# Nanobody substitutions against a TfoX N-terminal domain-containing protein

The target was a TfoX N-terminal domain-containing protein from Candidatus Rokubacteria bacterium.

Target sequence: MPAGAGVKWPPAPAALVRRFALATGRLRGVEARKMFGYPAVFVNGNMIAGLVRDRMAIRLAAGDRERFLVLPGATPFIAMKGRVMKQWAVVPPAMLKSPAQLGRWLTRALAHGRSLAPKPVRRSRAK

Starting nanobody, numbered sequentially along the chain: QVQLQESGGGLVQAGGSLRLSCTASGRTFSLAFMGWFRQAPGKDREFVAAILLSDGSTDNAGSVKGRFTISRDNAKNTVYLQMNSLKPEDTAVYYCAASLGGFPALEEFYDYWGQGTQVTVSS

Predicted structure:
């Protein structure tokens, strides 16, 4: 049953999934997973980027996050009830159309992920 | 606004099974998912499993896939963690957690936490 079957956790838009896969596919040493059907990438068990609904979220070191958030259209990742998620930001729509810019920030996210303590995560079999 | 109460922890032999329960009370209508995390002595807390409350779909950490199953009983506002084929490395304090939304594998997206229940697996 394709798009429109449920209202709670809809599939991400196909264009967003494709752009995410292309951008993250250039990263070396990451593990791709799906979390409740949404693509995400990990390094050493730490998530560095992923999709939620129609947005792409990216995990950055504090200084990089500060610089990211001054970009036009970038916002903090705000969970339901207004909770700001530290280390996380939402990729602006314009950046999703700029592979070079997105790639540079994903490289920063990968470096940050590699600096975090490894977490014991076994790979899920992706479909 | 949400309280979580775990039960079912204890001492079990390697290869054995245990079922943890977590009952949610209070204003549970806004919860998007619930999950289980665990923390072994001297280690960071890690994701174990999560369940979407809307349709019952689940996901598990790879280290417990095939051995642990998360499930729910909506009538009782209760989530379960069935732990089979237990190993000494599963020894930890297990925490139930509930979230208003976000990424289910990341603890920073969980808004409410139980006090934890000890699981000890003897070799």
């Amino acid at each position: 049953m394709p798009a429109g079957a449920g209202v709670k956790w809809p599939p991400a838009p196909a264009a967003l999934v494709r752009r995410f896969a292309l951008a993250t596919g250039r990263l070396r040493g990451v593990e791709a997973r799906k979390m409740f059907g949404y693509p995400a990438v990990f390094v050493n068990g730490n998530m560095i980027a992923g999709l939620v609904r129609d947005r792409m979220a990216i995990r950055l070191a504090a200084g990089d996050r500060e610089r990211f958030l001054v970009l036009p259209g970038a916002t903090p990742f705000i969970a339901m009830k207004g909770r700001v998620m530290k280390q996380w930001a939402v990729v602006p729509p314009a950046m999703l159309k700029s592979p070079a810019q997105l790639g540079r920030w994903l490289t920063r996210a990968l470096a940050h992920g590699r600096s975090l303590a490894p977490k014991p995560v076994r790979r899920s079999r992706a479909k | 606004q949400v309280q979580l109460q775990e039960s079912g922890g204890g001492l079990v032999q390697a290869g054995g099974s245990l079922r943890l329960s977590c009952t949610a009370s209070g204003r549970t209508f806004s919860l998007a998912f619930m999950g289980w995390f665990r923390q072994a002595p001297g280690k960071d807390r890690e994701f174990v499993a999560a369940i979407l409350l809307s349709d019952g779909s689940t996901d598990n950490a790879g280290s417990v896939k095939g051995r642990f199953t998360i499930s729910r009983d909506n009538a009782k506002n209760t989530v379960y963690l069935q732990m089979n084929s237990l190993k000494p490395e599963d020894t930890a304090v297990y925490y139930c957690a509930a979230s208003l939304g976000g990424f289910p594998a990341l603890e920073e997206f969980y808004d409410y936490w139980g006090q934890g229940t000890q699981v000890t697996v003897s070799s």

All structures and outcomes here were computed predictions of the binding interface, not measurements.

1. The model suggested that F to S at position 29 enhanced recognition of the target. Neither side chain made steady contact from this CDR1 site. Elsewhere, binder F33 gained contact with target F36, and target M35 traded binder A105 for F103 and P104. Any benefit was probably indirect, perhaps through how the loops settled. This mutant became the template.

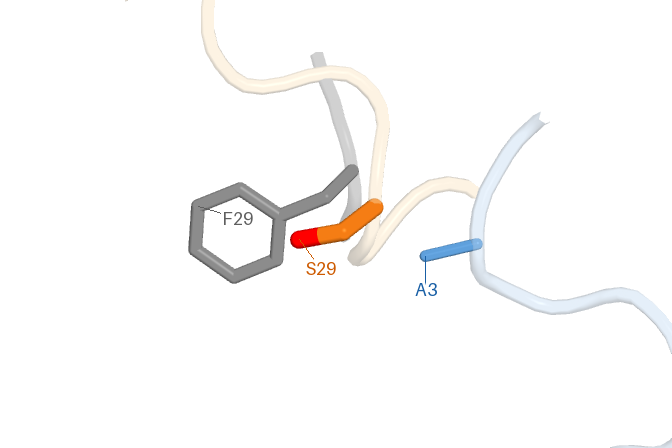
F to S at position 29 near target A3, with the old side chain in gray, the new one in orange and target residues in blue. Only one of the repeated predictions is pictured each time, with dashes for its possible hydrogen bonds; the text counts only contacts that most of the models share.

2. Next came F to S at position 103, which was predicted to hurt binding severely. In CDR3, F103 had lain against target M35, M47, G50, V52, A57, F77 and W88, a largely nonpolar patch. With serine, the model could not place the binder reliably. A side chain so short and polar presumably left the patch unfilled. The template was kept.

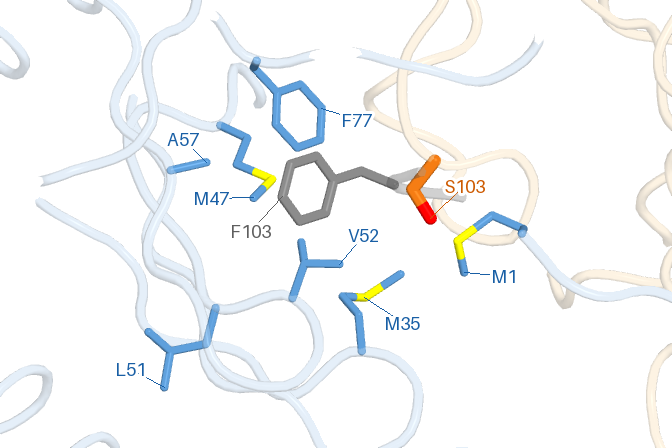
F to S at position 103, with target M35, M47, V52 and F77.

3. With L to R at position 52, predicted binding was looser than the template's. L52 in CDR2 had rested on target W9 and F36. Arginine kept only W9 and brought its positive charge close to target R53. The binder shifted, gaining a hydrogen bond from its D59 to the target F36 backbone but losing one between its E108 and target R83. Charge repulsion and the lost aromatic contact were plausible causes, and L52 was retained.

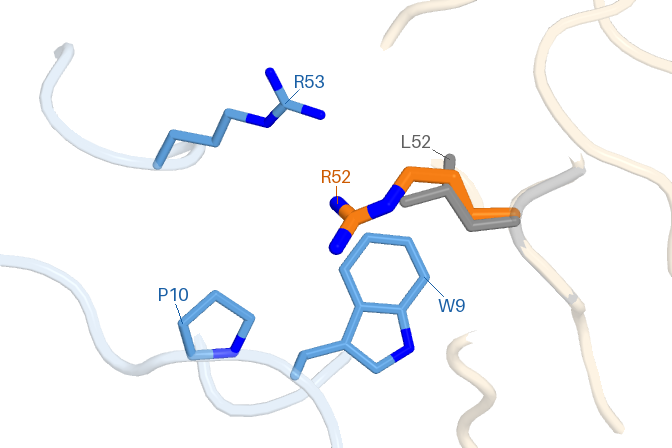
L to R at position 52, with target W9, P10 and R53 and the old binder laid onto the new pose.

4. For P to G at position 104, computed binding deteriorated. P104 in CDR3 had sat against target M35 and F36, whereas glycine only grazed F36 and the binder moved. Proline offers both a compact nonpolar ring and a constrained backbone, and losing either could have mattered. The template was unchanged.

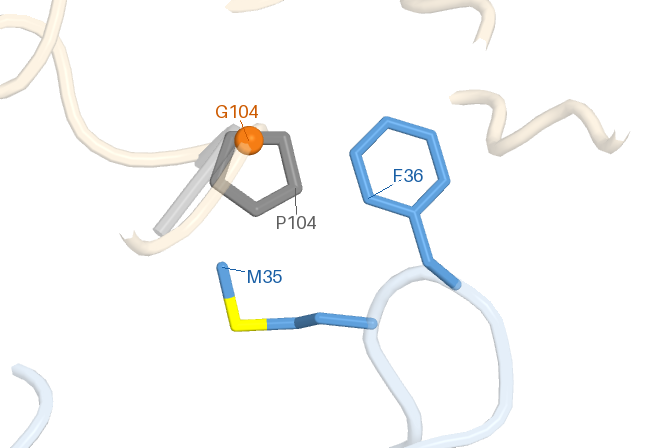
P to G at position 104, with target M35 and F36.

5. The mutant with S to R at position 30, F to Q at position 103 and D to M at position 111 was predicted to bind more tightly. Position 30 in CDR1 stayed marginal, brushing target V7 instead of M80. Q103 kept only target M35 and M47 from phenylalanine's broad patch. In CDR3, D111 had formed a salt bridge with target R83, while M111 lay against target M80 and K81. The binder also shifted, bringing its E46 onto target P120 and its F47 and D59 onto target M35. This comparison could not divide the credit among the substitutions, and all three entered the template.

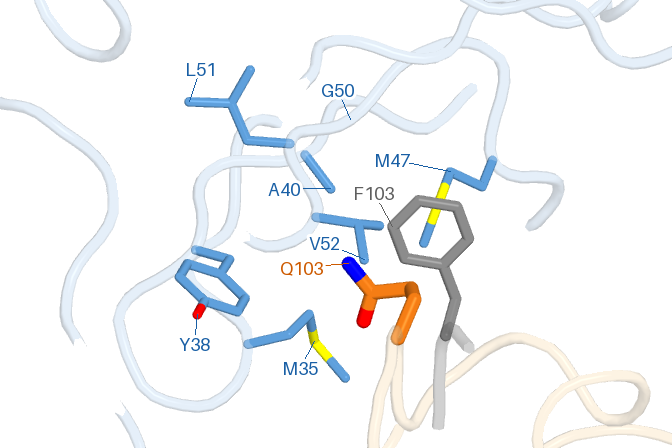
F to Q at position 103, with target M35, M47, G50 and V52.

6. The combination of S to M at position 29, A to M at position 105 and M to F at position 111 was judged worse in predicted binding. M29, like serine, only skimmed the target's N-terminal segment. In CDR3, M105 pressed on target R33, M35 and F42, where alanine had made only light contacts. F111 kept target K81 but lost M80, as did binder F109. Reduced coverage of target M80 may have contributed, but no single cause was isolated. None was carried forward.

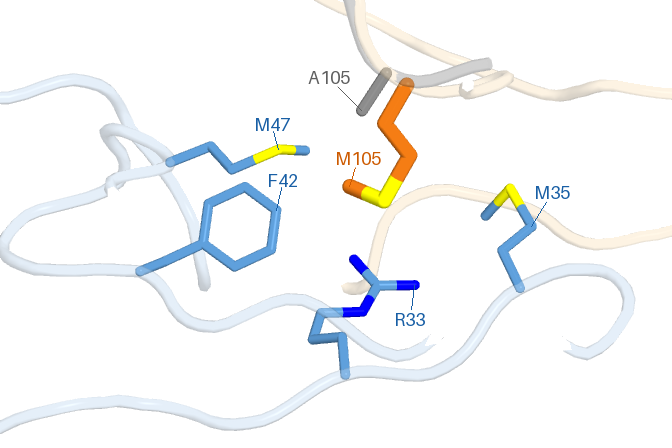
A to M at position 105, with target R33, M35, F42 and M47.

7. The model suggested that L to R at position 31, S to G at position 57 and F to H at position 109 together greatly hindered recognition. L31 in CDR1 had only brushed target G6 and V7, and S57 in CDR2 had grazed target F36. F109 in CDR3 had been well seated on target F77, A79, M80 and M85. The mutant had no dependable docked position. A more polar ring on that nonpolar surface was the likeliest suspect, though it was not tested alone. The template stood.

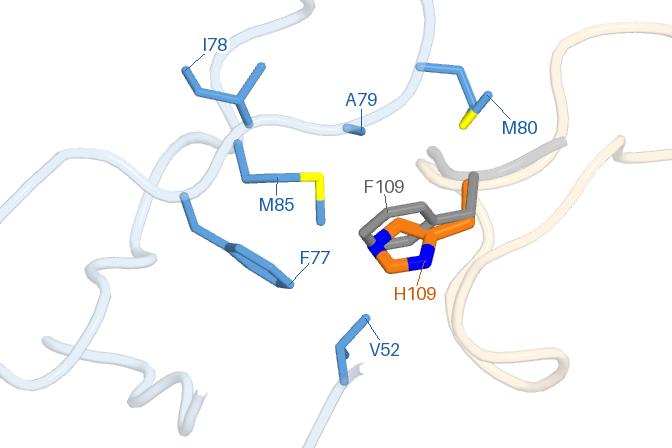
F to H at position 109, with target F77, A79, M80 and M85 and the mutant laid onto the earlier design's pose.

8. Turning to M to D at position 111, the prediction was a large loss of binding. Methionine had covered target M80 and K81, and restoring the original aspartate left no convincing complex. Although aspartate had once paired with target R83, this template apparently depended on a longer, nonpolar side chain here. M111 was retained.

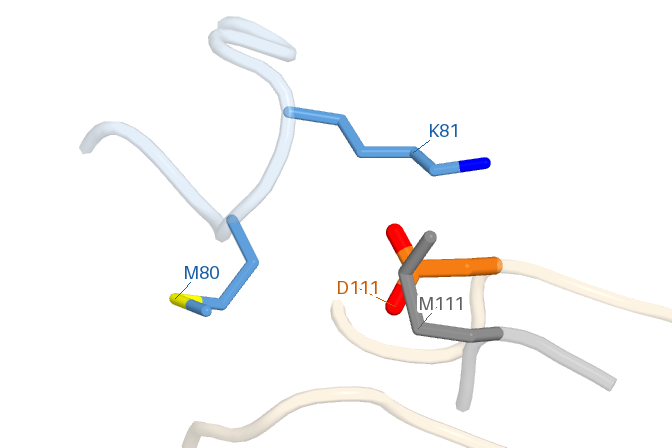
M to D at position 111, with target M80 and K81.

9. With L to G at position 100, modelled binding was far looser. L100 in CDR3 had leaned on target M80, which glycine hardly reached. Binder F109 also lost target M80, and binder E108 lost target R83. Leucine therefore seemed to support neighboring contacts as well as making its own, and it stayed in the template.

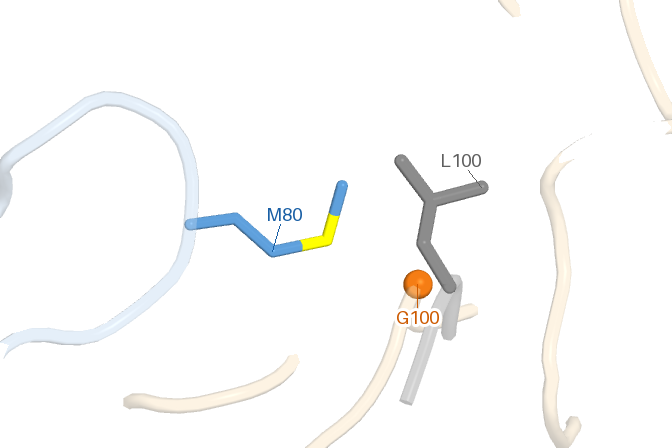
L to G at position 100, with target M80.

10. For F to M at position 109, predicted binding declined. Methionine held on to target F77 and M85 but gave up A79 and M80. Binder Q103 gained a hydrogen bond to the target L51 backbone and lost target M35, which binder A105 picked up. A flexible chain evidently covered this surface less well than a broad, flat ring, even though both were nonpolar. F109 was kept.

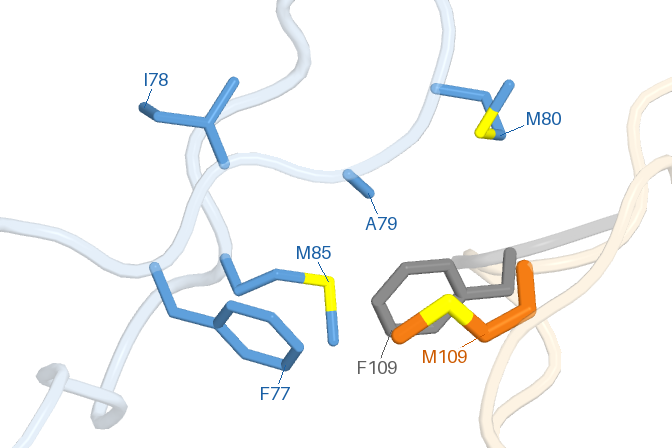
F to M at position 109, with target F77, A79, M80 and M85.

11. The mutant with P to L at position 104 was expected to bind much more loosely. Leucine touched the same target residues as proline, M35 and F36, although binder F47 and Q103 both lost target M35. Since glycine had also fared worse, proline's particular shape or backbone constraint probably mattered more than nonpolar contact alone. The template did not change.

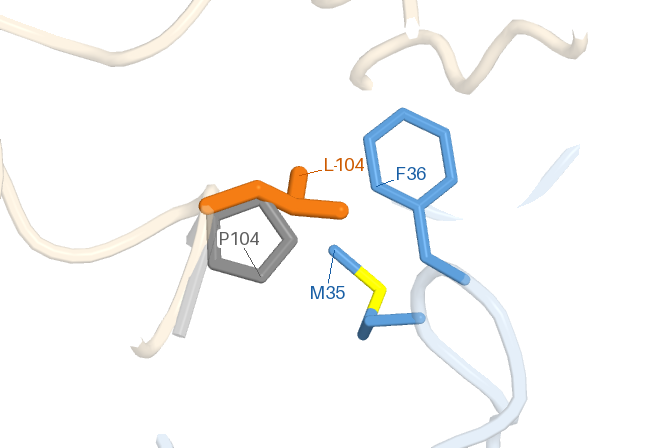
P to L at position 104, with target M35 and F36.

12. The combination of A to V at position 50, L to F at position 53 and P to M at position 104 was judged far worse in predicted binding. In CDR2, A50 had touched target F36 and L53 had touched target M1, while P104 had covered target M35 and F36. No reliable binding arrangement emerged. Losing proline again fitted the earlier results, but the added bulk in CDR2 could also have contributed. All three were discarded.

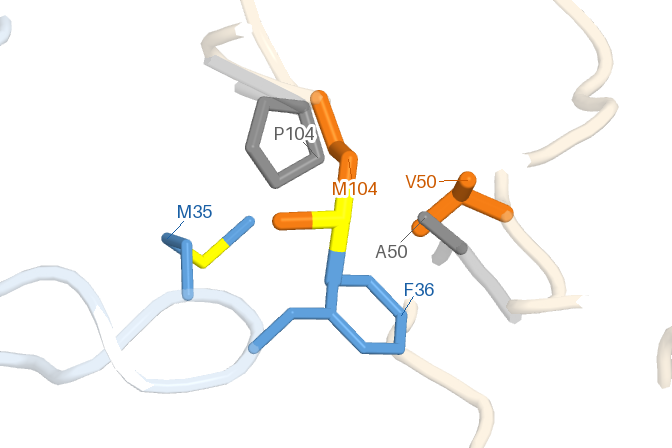
P to M at position 104 and A to V at position 50, with target M35 and F36.

13. The model suggested that L to I at position 31, F to M at position 33 and S to T at position 57 together hindered recognition. I31 skimmed target G6 and V7 as leucine had, and T57 made fuller contact with target F36 than serine. In CDR1, F33 had bridged target W9 and F36, but M33 reached only F36. The lost aromatic pairing with W9 was a reasonable, unproven explanation. The template was kept.

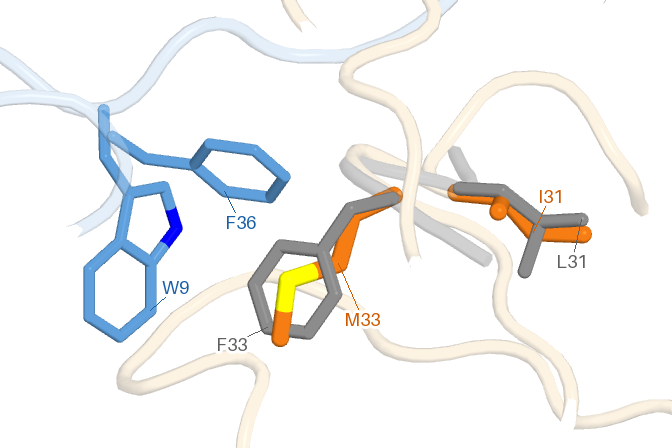
F to M at position 33 and L to I at position 31, with target W9 and F36.

14. Next was F to A at position 109, predicted to hurt binding badly. Without the ring that had spanned target F77, A79, M80 and M85, the model found no trustworthy pose. The fall was steeper than with methionine, consistent with this site needing broad nonpolar coverage. F109 remained.

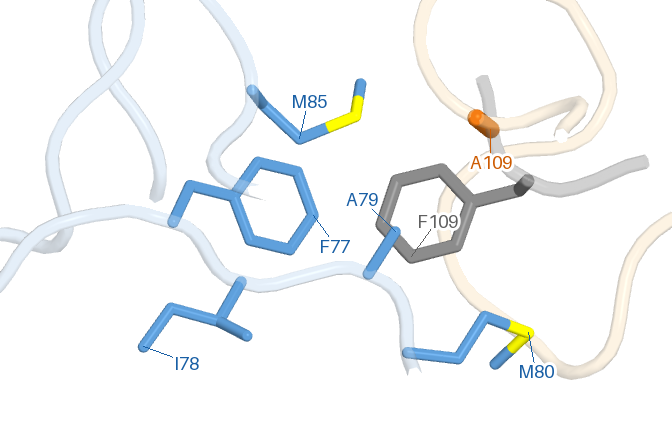
F to A at position 109, with target F77, A79, M80 and M85.

15. With Q to M at position 103, predicted binding was tighter than the template's. Glutamine had touched target M35 and M47. Methionine gave up M35 but reached target M47, G50, V52 and F77, recovering much of the patch that phenylalanine had occupied. Replacing a polar amide with a thioether of similar length probably suited these nonpolar surroundings. Binder L31 also gained a backbone hydrogen bond with target G4, while a few contacts were lost, including binder F109 with target M80. This mutant became the template.

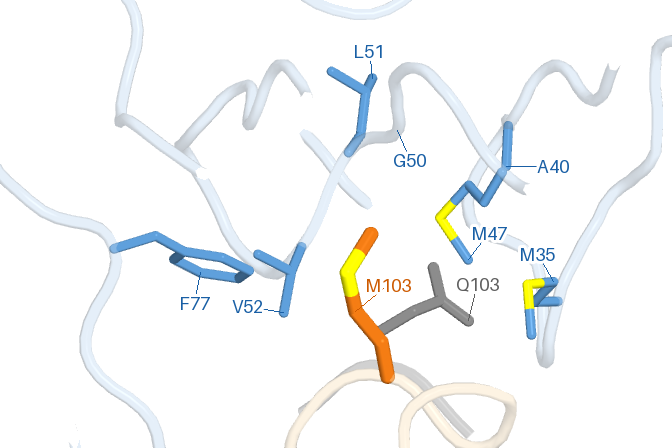
Q to M at position 103, with target M47, G50, V52 and F77.

16. For L to Y at position 100, computed binding deteriorated sharply. Tyrosine still lay against target M80, so the local contacts did not explain the drop. In CDR1, binder T28 lost target A3, and binder L31 lost its backbone hydrogen bond to target G4. Taken with the glycine result, this suggested a site suited to leucine's intermediate size. L100 was retained.

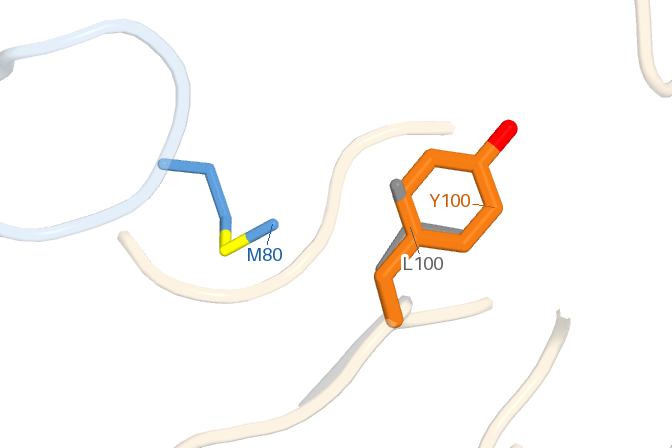
L to Y at position 100, with target M80.

17. The mutant with L to N at position 53 was predicted to bind far more loosely. In this template, L53 had rested on target A3, and with asparagine the binder could not be confidently positioned. A polar amide may have suited that nonpolar contact poorly, though so small a contact hardly accounted for the size of the loss. L53 was kept.

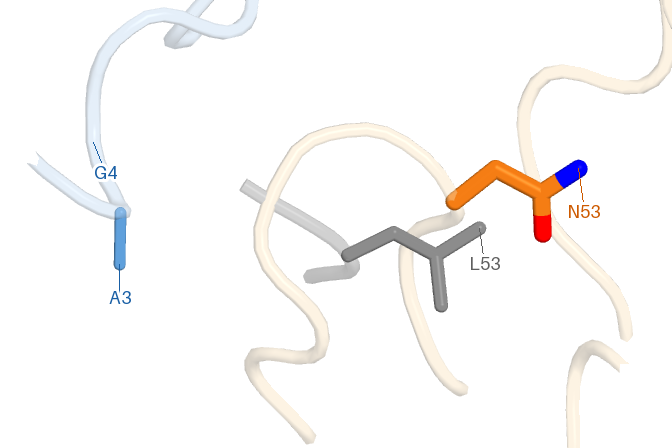
L to N at position 53, with target A3 and G4.

The best design overall was mutant 15, which differed from the start by F to S at position 29, S to R at position 30, F to M at position 103 and D to M at position 111. Its predicted binding was far better than the starting nanobody's, and its interface was modelled with confidence.

Final sequence: QVQLQESGGGLVQAGGSLRLSCTASGRTSRLAFMGWFRQAPGKDREFVAAILLSDGSTDNAGSVKGRFTISRDNAKNTVYLQMNSLKPEDTAVYYCAASLGGMPALEEFYMYWGQGTQVTVSS

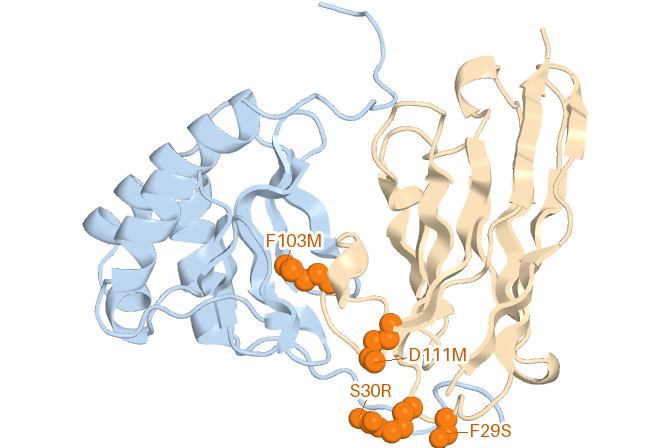
The whole final complex, with the target in pale blue, the binder in pale orange and side chains that differ from the start as orange spheres.

Overall, the predictions favored a largely nonpolar interface led by CDR3. Binder position 103 needed a sizeable side chain for the patch around target M47, G50, V52 and F77. Methionine outperformed glutamine there, but was never compared directly with phenylalanine. Position 109 favored phenylalanine against target F77, A79 and M85, and position 104 favored proline against target M35 and F36. Target M80 was best served by leucine at binder position 100 and, in the later template, methionine at 111.

Outside CDR3, the predictions favored keeping L52 against target W9 and F36, L53 beside the target's N-terminus and, less certainly, F33 against the same two aromatics. Serine was preferred to phenylalanine at position 29 despite making no steady contact. The changes to avoid were small side chains at 103 or 109, glycine or tyrosine at 100, replacement of P104, positive charge at 52 near target R53, asparagine at 53, and a return to aspartate at 111.